# A nanobody interface on a putative pre-16S rRNA nuclease

An arginine, long and positively charged, stands out from a leucine-rich helix near the C-terminus of the target, a putative bacterial pre-16S rRNA nuclease. The binder is a nanobody, mutated in successive rounds that each start from the best design so far. All structures here are computed, and every effect on binding is a prediction drawn from them, not a measurement.

Target sequence: MKGRVLAVDYGSRRIGLALSDPTGTATEPLPTVERRGDDQAAREVAEVARQRGARTVVVGLPLRLDGTEGPQAQAARRFALRLEQYAGVPVRLWDERLTSVQAERLLVDGGIRRARRRLLRDQLSAALLLRSFLEAQPDP

Starting nanobody: EVQLVESGGGLVQAGGSLRLFCAASGFTVSHEFMAWLRQAPGKRREWVALIIGPDTTYYADSVKDRFTISRDNAKNTVSLQMNSLKPEDTAIYFCARIGYNGGELWGQGTQVTVSS

Structure prediction before any mutation:
Amino acid sequence: MKGRVLAVDYGSRRIGLALSDPTGTATEPLPTVERRGDDQAAREVAEVARQRGARTVVVGLPLRLDGTEGPQAQAARRFALRLEQYAGVPVRLWDERLTSVQAERLLVDGGIRRARRRLLRDQLSAALLLRSFLEAQPDP
Amino acid sequence: EVQLVESGGGLVQAGGSLRLFCAASGFTVSHEFMAWLRQAPGKRREWVALIIGPDTTYYADSVKDRFTISRDNAKNTVSLQMNSLKPEDTAIYFCARIGYNGGELWGQGTQVTVSS
């Protein structure tokens, strides 16, 4: 996949963001967006995508471990639809079951206190989500 | 092929400082998720520091404000500055590239021993 990809880790309070370079080989975490409401957050994320030249936006889909959608996944899907209205580029959903588990495991293994884990998880999850998406893209 | 080689370990007295280095070959560290982990005798390996962007770093609570992870993009290395060392910091320290789906690349480790 050519062009920059913006990864979005939707959360009820904060939206995690990470951006690829144009070749899709490197990732850069970006400042989080505070969510006061989905419309406000979607507009801000769309503006980030536009200003950073993203050609694709990927929203994490936090499926349950058995692959079904719970309330968090449904909220992420609704956010992706709203974001698509503002973004002007394709918005894709991407399974984040493995990246979310990996992020939590890293933070717990490092002994990070629960309060700090929430803050750091948003940034780490978005970056891991982006790498997961980029590595899965075929490039025949 | 791809490798990580740690260096800079040694024996140091409590309260002292030490700087570890991790040289990478076969890939560029500048945009990878790089980490330092450690394993004390008889203990599980634990994460101590992570760097995932130019200015984005994270630290385990046990080393916060004492350890600093950094990158030198020109030398393709990752460093760990360890200050105010304590006997409980005694461990083998490993440099790692955090891979997608559990594909971490690990170095062989460097021993740090902090005497009381």

Residues are numbered sequentially along each chain, not by an antibody scheme.

## The three binding loops

Round 1 mutates the binder's Phe33 to Leu, Tyr59 to Asp and Tyr100 to Met. Once these mutations are made, the predicted interaction with the target is weakened. They remove an aromatic ring from each of CDR1, CDR2 and CDR3, but neither the start nor the variant docks reliably, so contacts cannot explain the decline. The start is retained.

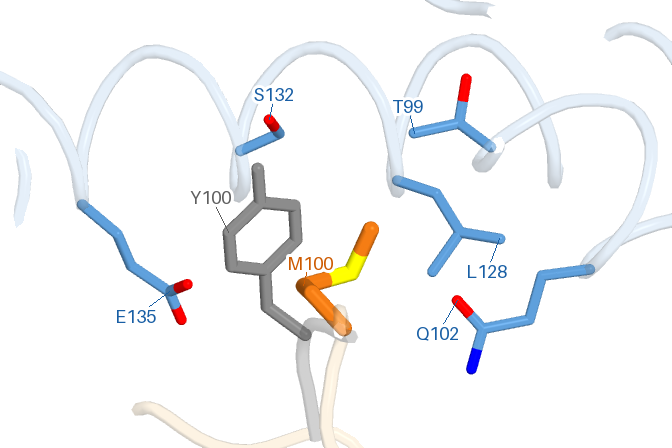
Tyr100 to Met near target Gln102, Leu128 and Ser132, with the old side chain gray, the new one orange and target residues blue. These views use one predicted model apiece and draw its polar contacts as dashes; only those that persist from model to model count as bonds in the text.

Round 2 concerns Pro54 to Val in CDR2. Predicted binding is essentially unchanged. Replacing proline frees the backbone, but the nanobody still has no settled placement on the target, and the mutation is set aside.

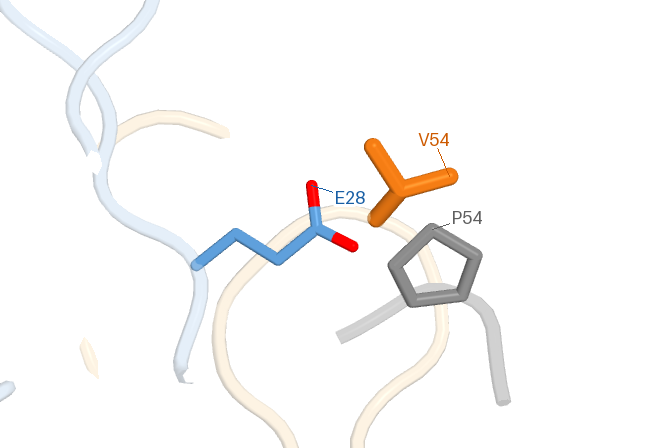
Pro54 to Val beside target Glu28.

The round 3 variant carries Tyr58 to His and Tyr59 to Ser; predicted affinity falls relative to the start. Both CDR2 side chains become smaller, and there is again no dependable pose to interpret. Neither is kept.

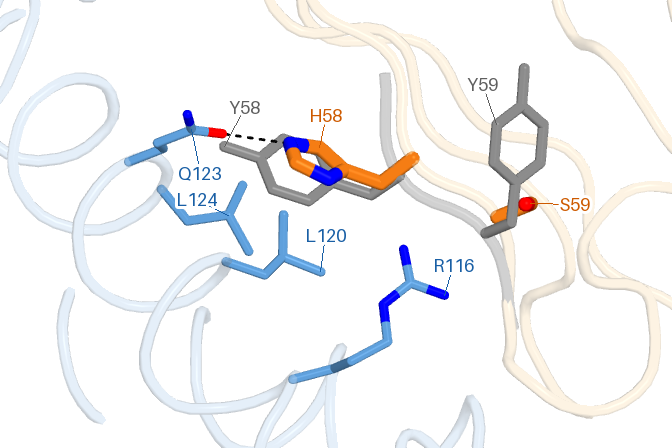
Tyr58 to His and Tyr59 to Ser, with target Arg116, Leu120, Gln123 and Leu124.

Once round 4 changes Ser30 to Tyr, Tyr100 to Val and Gly102 to Ser, the modelled interaction is strengthened. A defined pose now appears. In CDR1, Tyr30 rests on target Ala26; in CDR3, Val100 lies against target Arg131 and Ser132, while Ser102 finds no consistent partner. The two new packing contacts may help seat the loops, although the mutations are not tested separately. All three are carried forward.

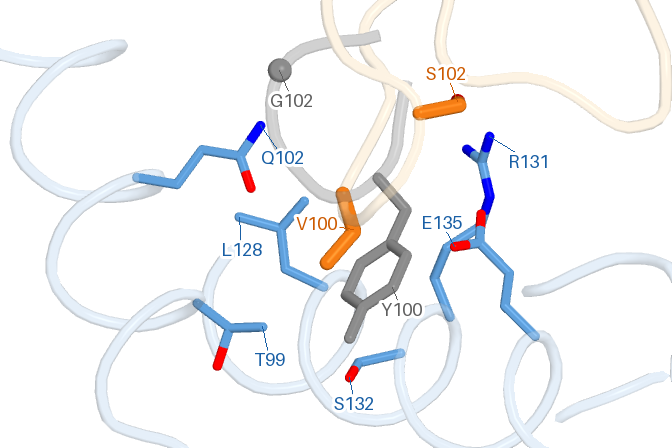
Tyr100 to Val and Gly102 to Ser, with target Gln102, Leu128, Arg131 and Ser132.

## CDR2 and the leucine-rich helix

Round 5 concerns Leu50 to Lys and Tyr58 to Leu, both in CDR2. Together they greatly impair predicted binding. Beforehand, Leu50 grazes target Leu124 and Tyr58 packs against target Leu120; afterwards, the model cannot place the binder with confidence. A charged lysine may be poorly suited to this nonpolar surface, but its effect cannot be separated from that of Leu58. Both are discarded.

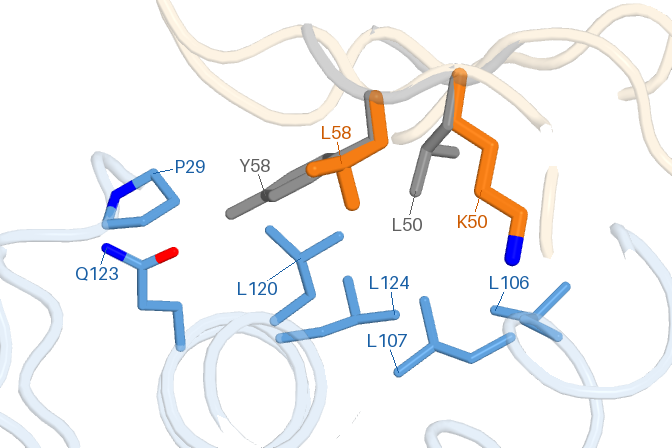
Leu50 to Lys and Tyr58 to Leu, laid onto the earlier pose near target Leu106, Leu120 and Leu124.

The round 6 variant carries Tyr30 to Phe, Tyr58 to Arg and Ile98 to Gln; predicted affinity drops sharply against the best design so far. The pose dissolves, taking with it Tyr30 on target Ala26, Tyr58 on target Leu120 and the light contact of CDR3 Ile98 with target Gln102 and Leu106. Added charge and polarity beside leucines could be responsible, though no single mutation is isolated. The round 4 design stands.

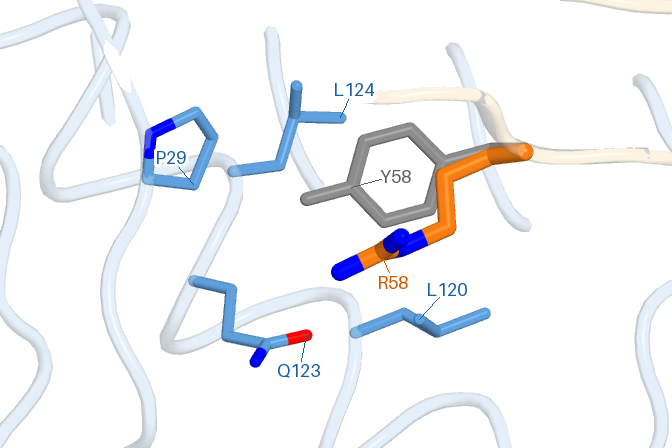
Tyr58 to Arg, laid onto the earlier pose near target Leu120, Gln123 and Leu124.

## The edges of the site

Once round 7 changes Pro54 to Val and Gly103 to Phe, the predicted interaction is stronger. Pro54 packs against target Glu28, whereas Val54 only brushes target Thr27. In CDR3, Phe103 covers target Leu106, where glycine offers no lasting contact.

The wider interface also shifts. Binder Ile52 gains packing on target Leu124, and the Ile98 backbone hydrogen-bonds to target Arg131. Binder Glu32 loses its salt bridge to Arg131, and Gly53 and Asp61 lose hydrogen bonds to the target backbone at Thr27 and Arg113, respectively. Added nonpolar packing plausibly outweighs these losses. Val54 alone is neutral in round 2, but that undocked background says little about its share here. Both mutations are kept.

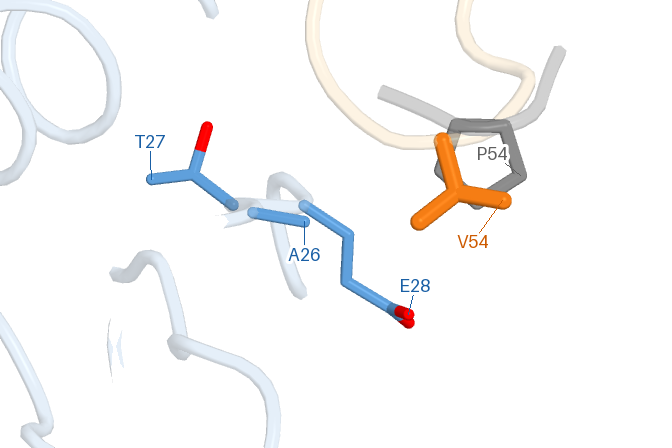
Pro54 to Val beside target Ala26, Thr27 and Glu28.

Round 8 concerns Asp55 to Lys and Tyr59 to Ser in CDR2. The pair improves predicted binding. Asp55 has no stable partner, while Lys55 just reaches target Glu28. Tyr59 skims target Arg116, and Ser59 skims both Arg116 and Ile112. Exchanging a negative charge for a positive one near a glutamate may help, but such faint contacts explain little. Both are carried forward.

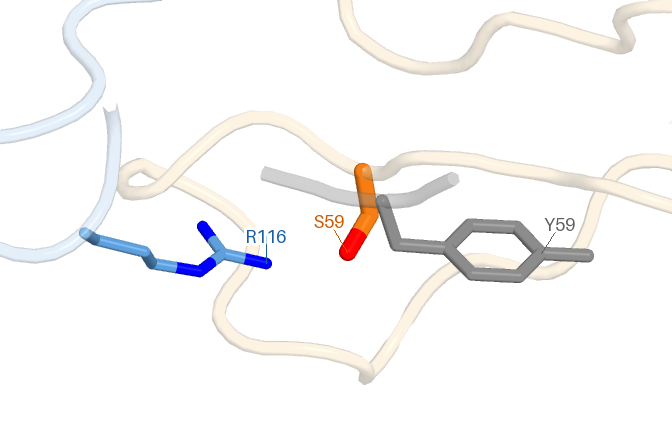
Tyr59 to Ser beside target Arg116.

## Along the helix from Leu120 to Arg131

The round 9 variant carries Phe33 to Arg in CDR1; predicted affinity falls far below that of the best design so far. Phe33 nestles among target Thr27, Ala127, Leu128 and Arg131, and with arginine there no reliable pose remains. The mutation probably both removes nonpolar packing and sets a positive charge beside Arg131. Phe33 stays.

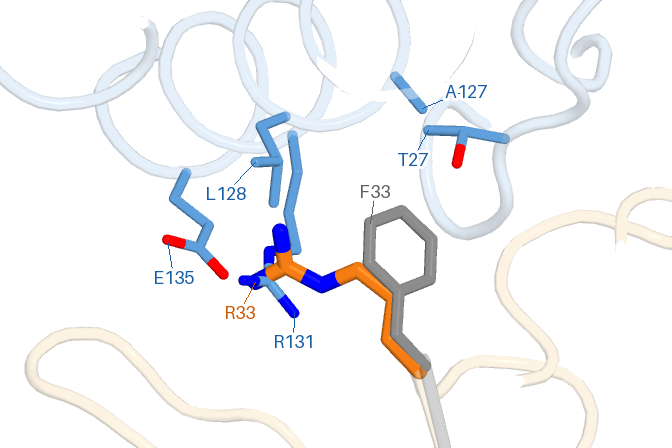
Phe33 to Arg, laid onto the earlier pose among target Thr27, Ala127, Leu128 and Arg131.

Once round 10 changes Tyr58 to Gly, the predicted interaction is preserved at about the same level. Tyr58 packs against target Leu120 and Leu124 and hydrogen-bonds to the Leu124 backbone. Glycine keeps only a marginal contact with Leu120, while binder Ile52 gains packing on target Gln123, perhaps in compensation. The tyrosine thus appears dispensable, which cautions against blaming its loss for rounds 5 and 6. With no gain, the mutation is not adopted.

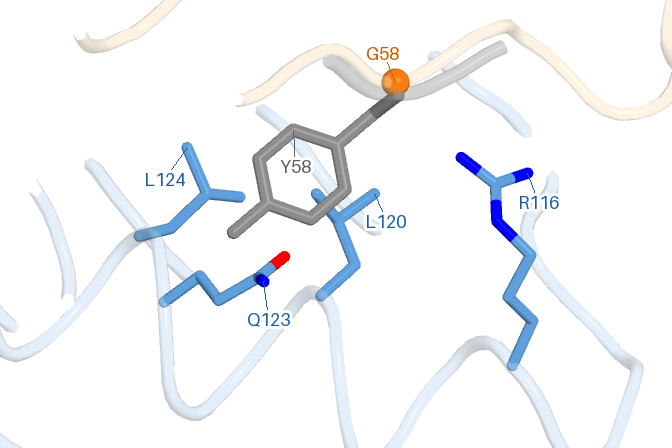
Tyr58 to Gly, with target Arg116, Leu120, Gln123 and Leu124.

Round 11 concerns Gly99 to Tyr in CDR3. It weakens predicted binding. The Gly99 backbone hydrogen-bonds to target Gln102 and Arg131, but Tyr99 keeps only the Gln102 bond, and binder Tyr58 loses its packing on target Leu124. A bulky side chain may distort the loop or shift the binder. Glycine is retained.

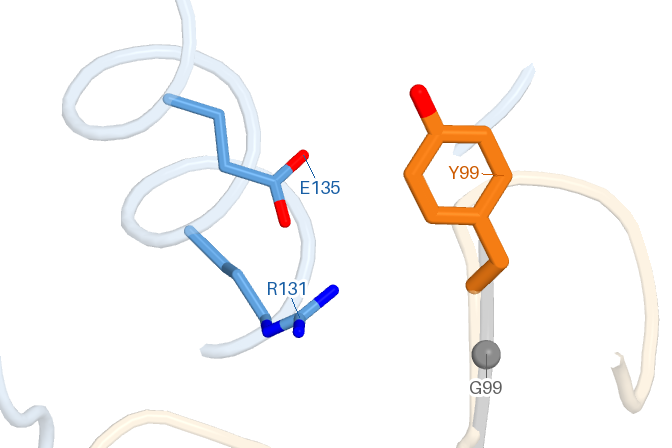
Gly99 to Tyr near target Arg131 and Glu135.

The round 12 variant carries Tyr58 to Trp; predicted affinity rises relative to the best design so far. In place of the tyrosine's contacts with target Leu120 and Leu124, the indole spreads across Arg116, Leu119, Leu120 and Gln123 and hydrogen-bonds to Gln123. A broad ring with a hydrogen-bond donor seems well matched to this mixed surface.

In the framework, Trp47 gains packing on target Leu120, and Asp61 packs on target Arg113 while losing a backbone hydrogen bond to target Gly110. Binder Glu32 moves close to the like-charged target Glu135, a possible cost that does not cancel the gain. Trp58 is carried forward.

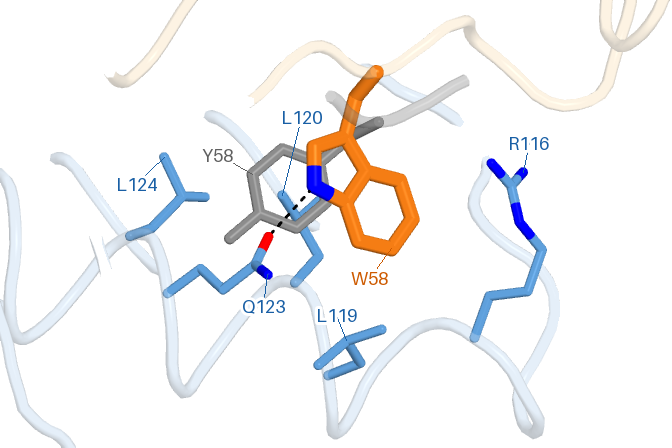
Tyr58 to Trp, with target Arg116, Leu119, Leu120, Gln123 and Leu124.

## CDR2 and CDR3 contacts

Once round 13 changes Trp58 to His, Asn101 to Ser and Glu104 to Asp, the modelled interaction is strengthened. His58 covers less surface than tryptophan but keeps the packing on target Leu119 and Leu120 and the hydrogen bond to Gln123. Position 101 trades a backbone hydrogen bond to target Arg105 for glancing contacts with target Leu98 and Gln102, and position 104 engages nothing steadily in either form. Binder Val100 gains packing on target Arg131, while Lys64 leaves target Arg116.

These contacts do not clearly explain the gain. All three mutations are kept, so the design now includes His58 and Ser59, the pair disfavored in the undocked background of round 3.

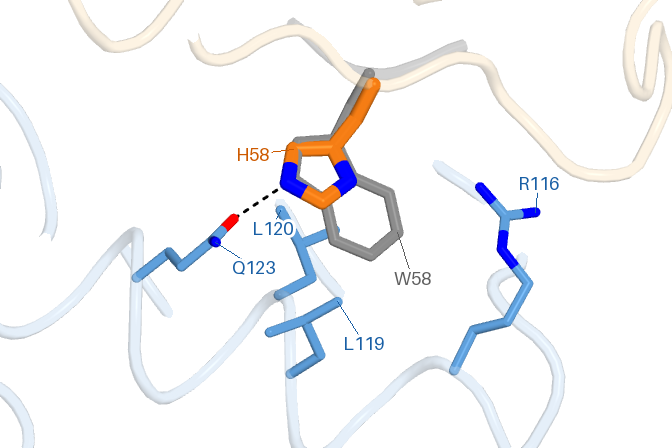
Trp58 to His, with target Arg116, Leu119, Leu120 and Gln123.

Round 14 concerns Lys55 to Phe and Gly99 to Leu. The pair reduces predicted binding. Position 55 keeps its backbone hydrogen bond to target Glu28 and adds packing there, and position 99 keeps its backbone bond to target Gln102, so contacts do not account for the decline. Losing a positive charge near Glu28 may matter, as may replacing the flexible glycine, in line with round 11. Neither mutation is kept.

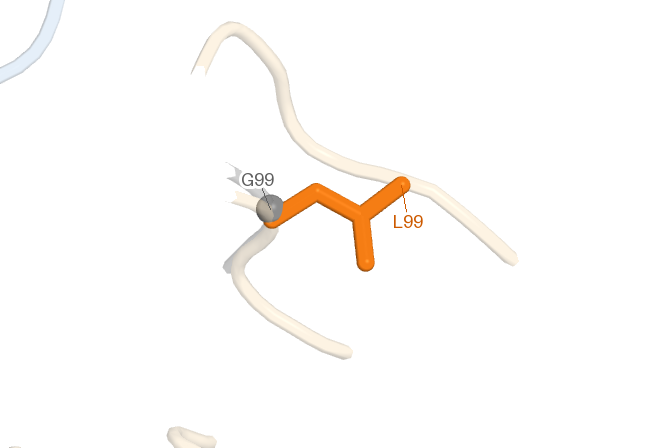
Gly99 to Leu, with no target residue close enough to be drawn.

The round 15 variant carries Phe103 to Ile; predicted affinity roughly matches the best design so far. Isoleucine gives up the ring's packing on target Leu106 and only grazes target Gln102. That packing therefore seems inessential in this background, and Phe103 is left in place.

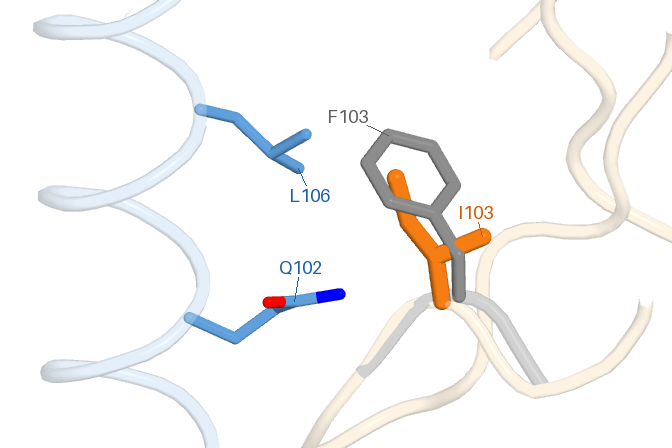
Phe103 to Ile near target Gln102 and Leu106.

## What the target favors

The best design overall comes from round 13. It has a confidently modelled interface and is predicted to bind far better than the start.

Final nanobody: EVQLVESGGGLVQAGGSLRLFCAASGFTVYHEFMAWLRQAPGKRREWVALIIGVKTTHSADSVKDRFTISRDNAKNTVSLQMNSLKPEDTAIYFCARIGVSSFDLWGQGTQVTVSS

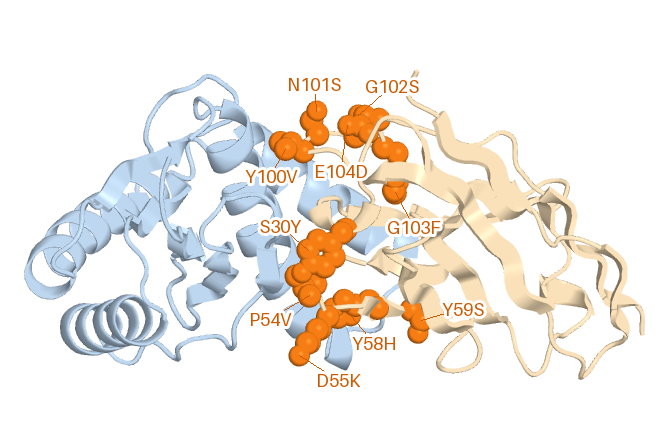
The final complex, with the target pale blue, the binder pale orange and side chains that differ from the start shown as orange spheres.

The predictions favor nonpolar cover along the target's helices. Binder Phe33 lies on Ala127, Leu128 and Arg131, Ile52 on Gln123 and Leu124, and framework Trp47 on Leu106, Ile112 and Leu120. At binder position 58, a ring that packs on Leu119 and Leu120 and hydrogen-bonds to Gln123 does best, as with Trp or His, although Gly can stand in for Tyr. Tyr30 and compact Val100 accompany the first defined pose, while position 103 accepts Phe or Ile.

Polar contacts surround this core. In the final model, binder Glu32 forms a salt bridge with target Arg131, and Asp61 forms them with target Arg113 and Arg116. Binder residues 54 to 56 hydrogen-bond to target Thr27 and Glu28, largely through their backbone, and the backbones of Gly99 and Ser102 engage target Gln102. Most of these contacts are not tested in isolation.

The predictions argue most clearly against arginine at binder position 33 and against a bulky replacement for Gly99. Less certainly, because other mutations accompany them, they disfavor positive charges at positions 50 and 58, facing the target's leucines.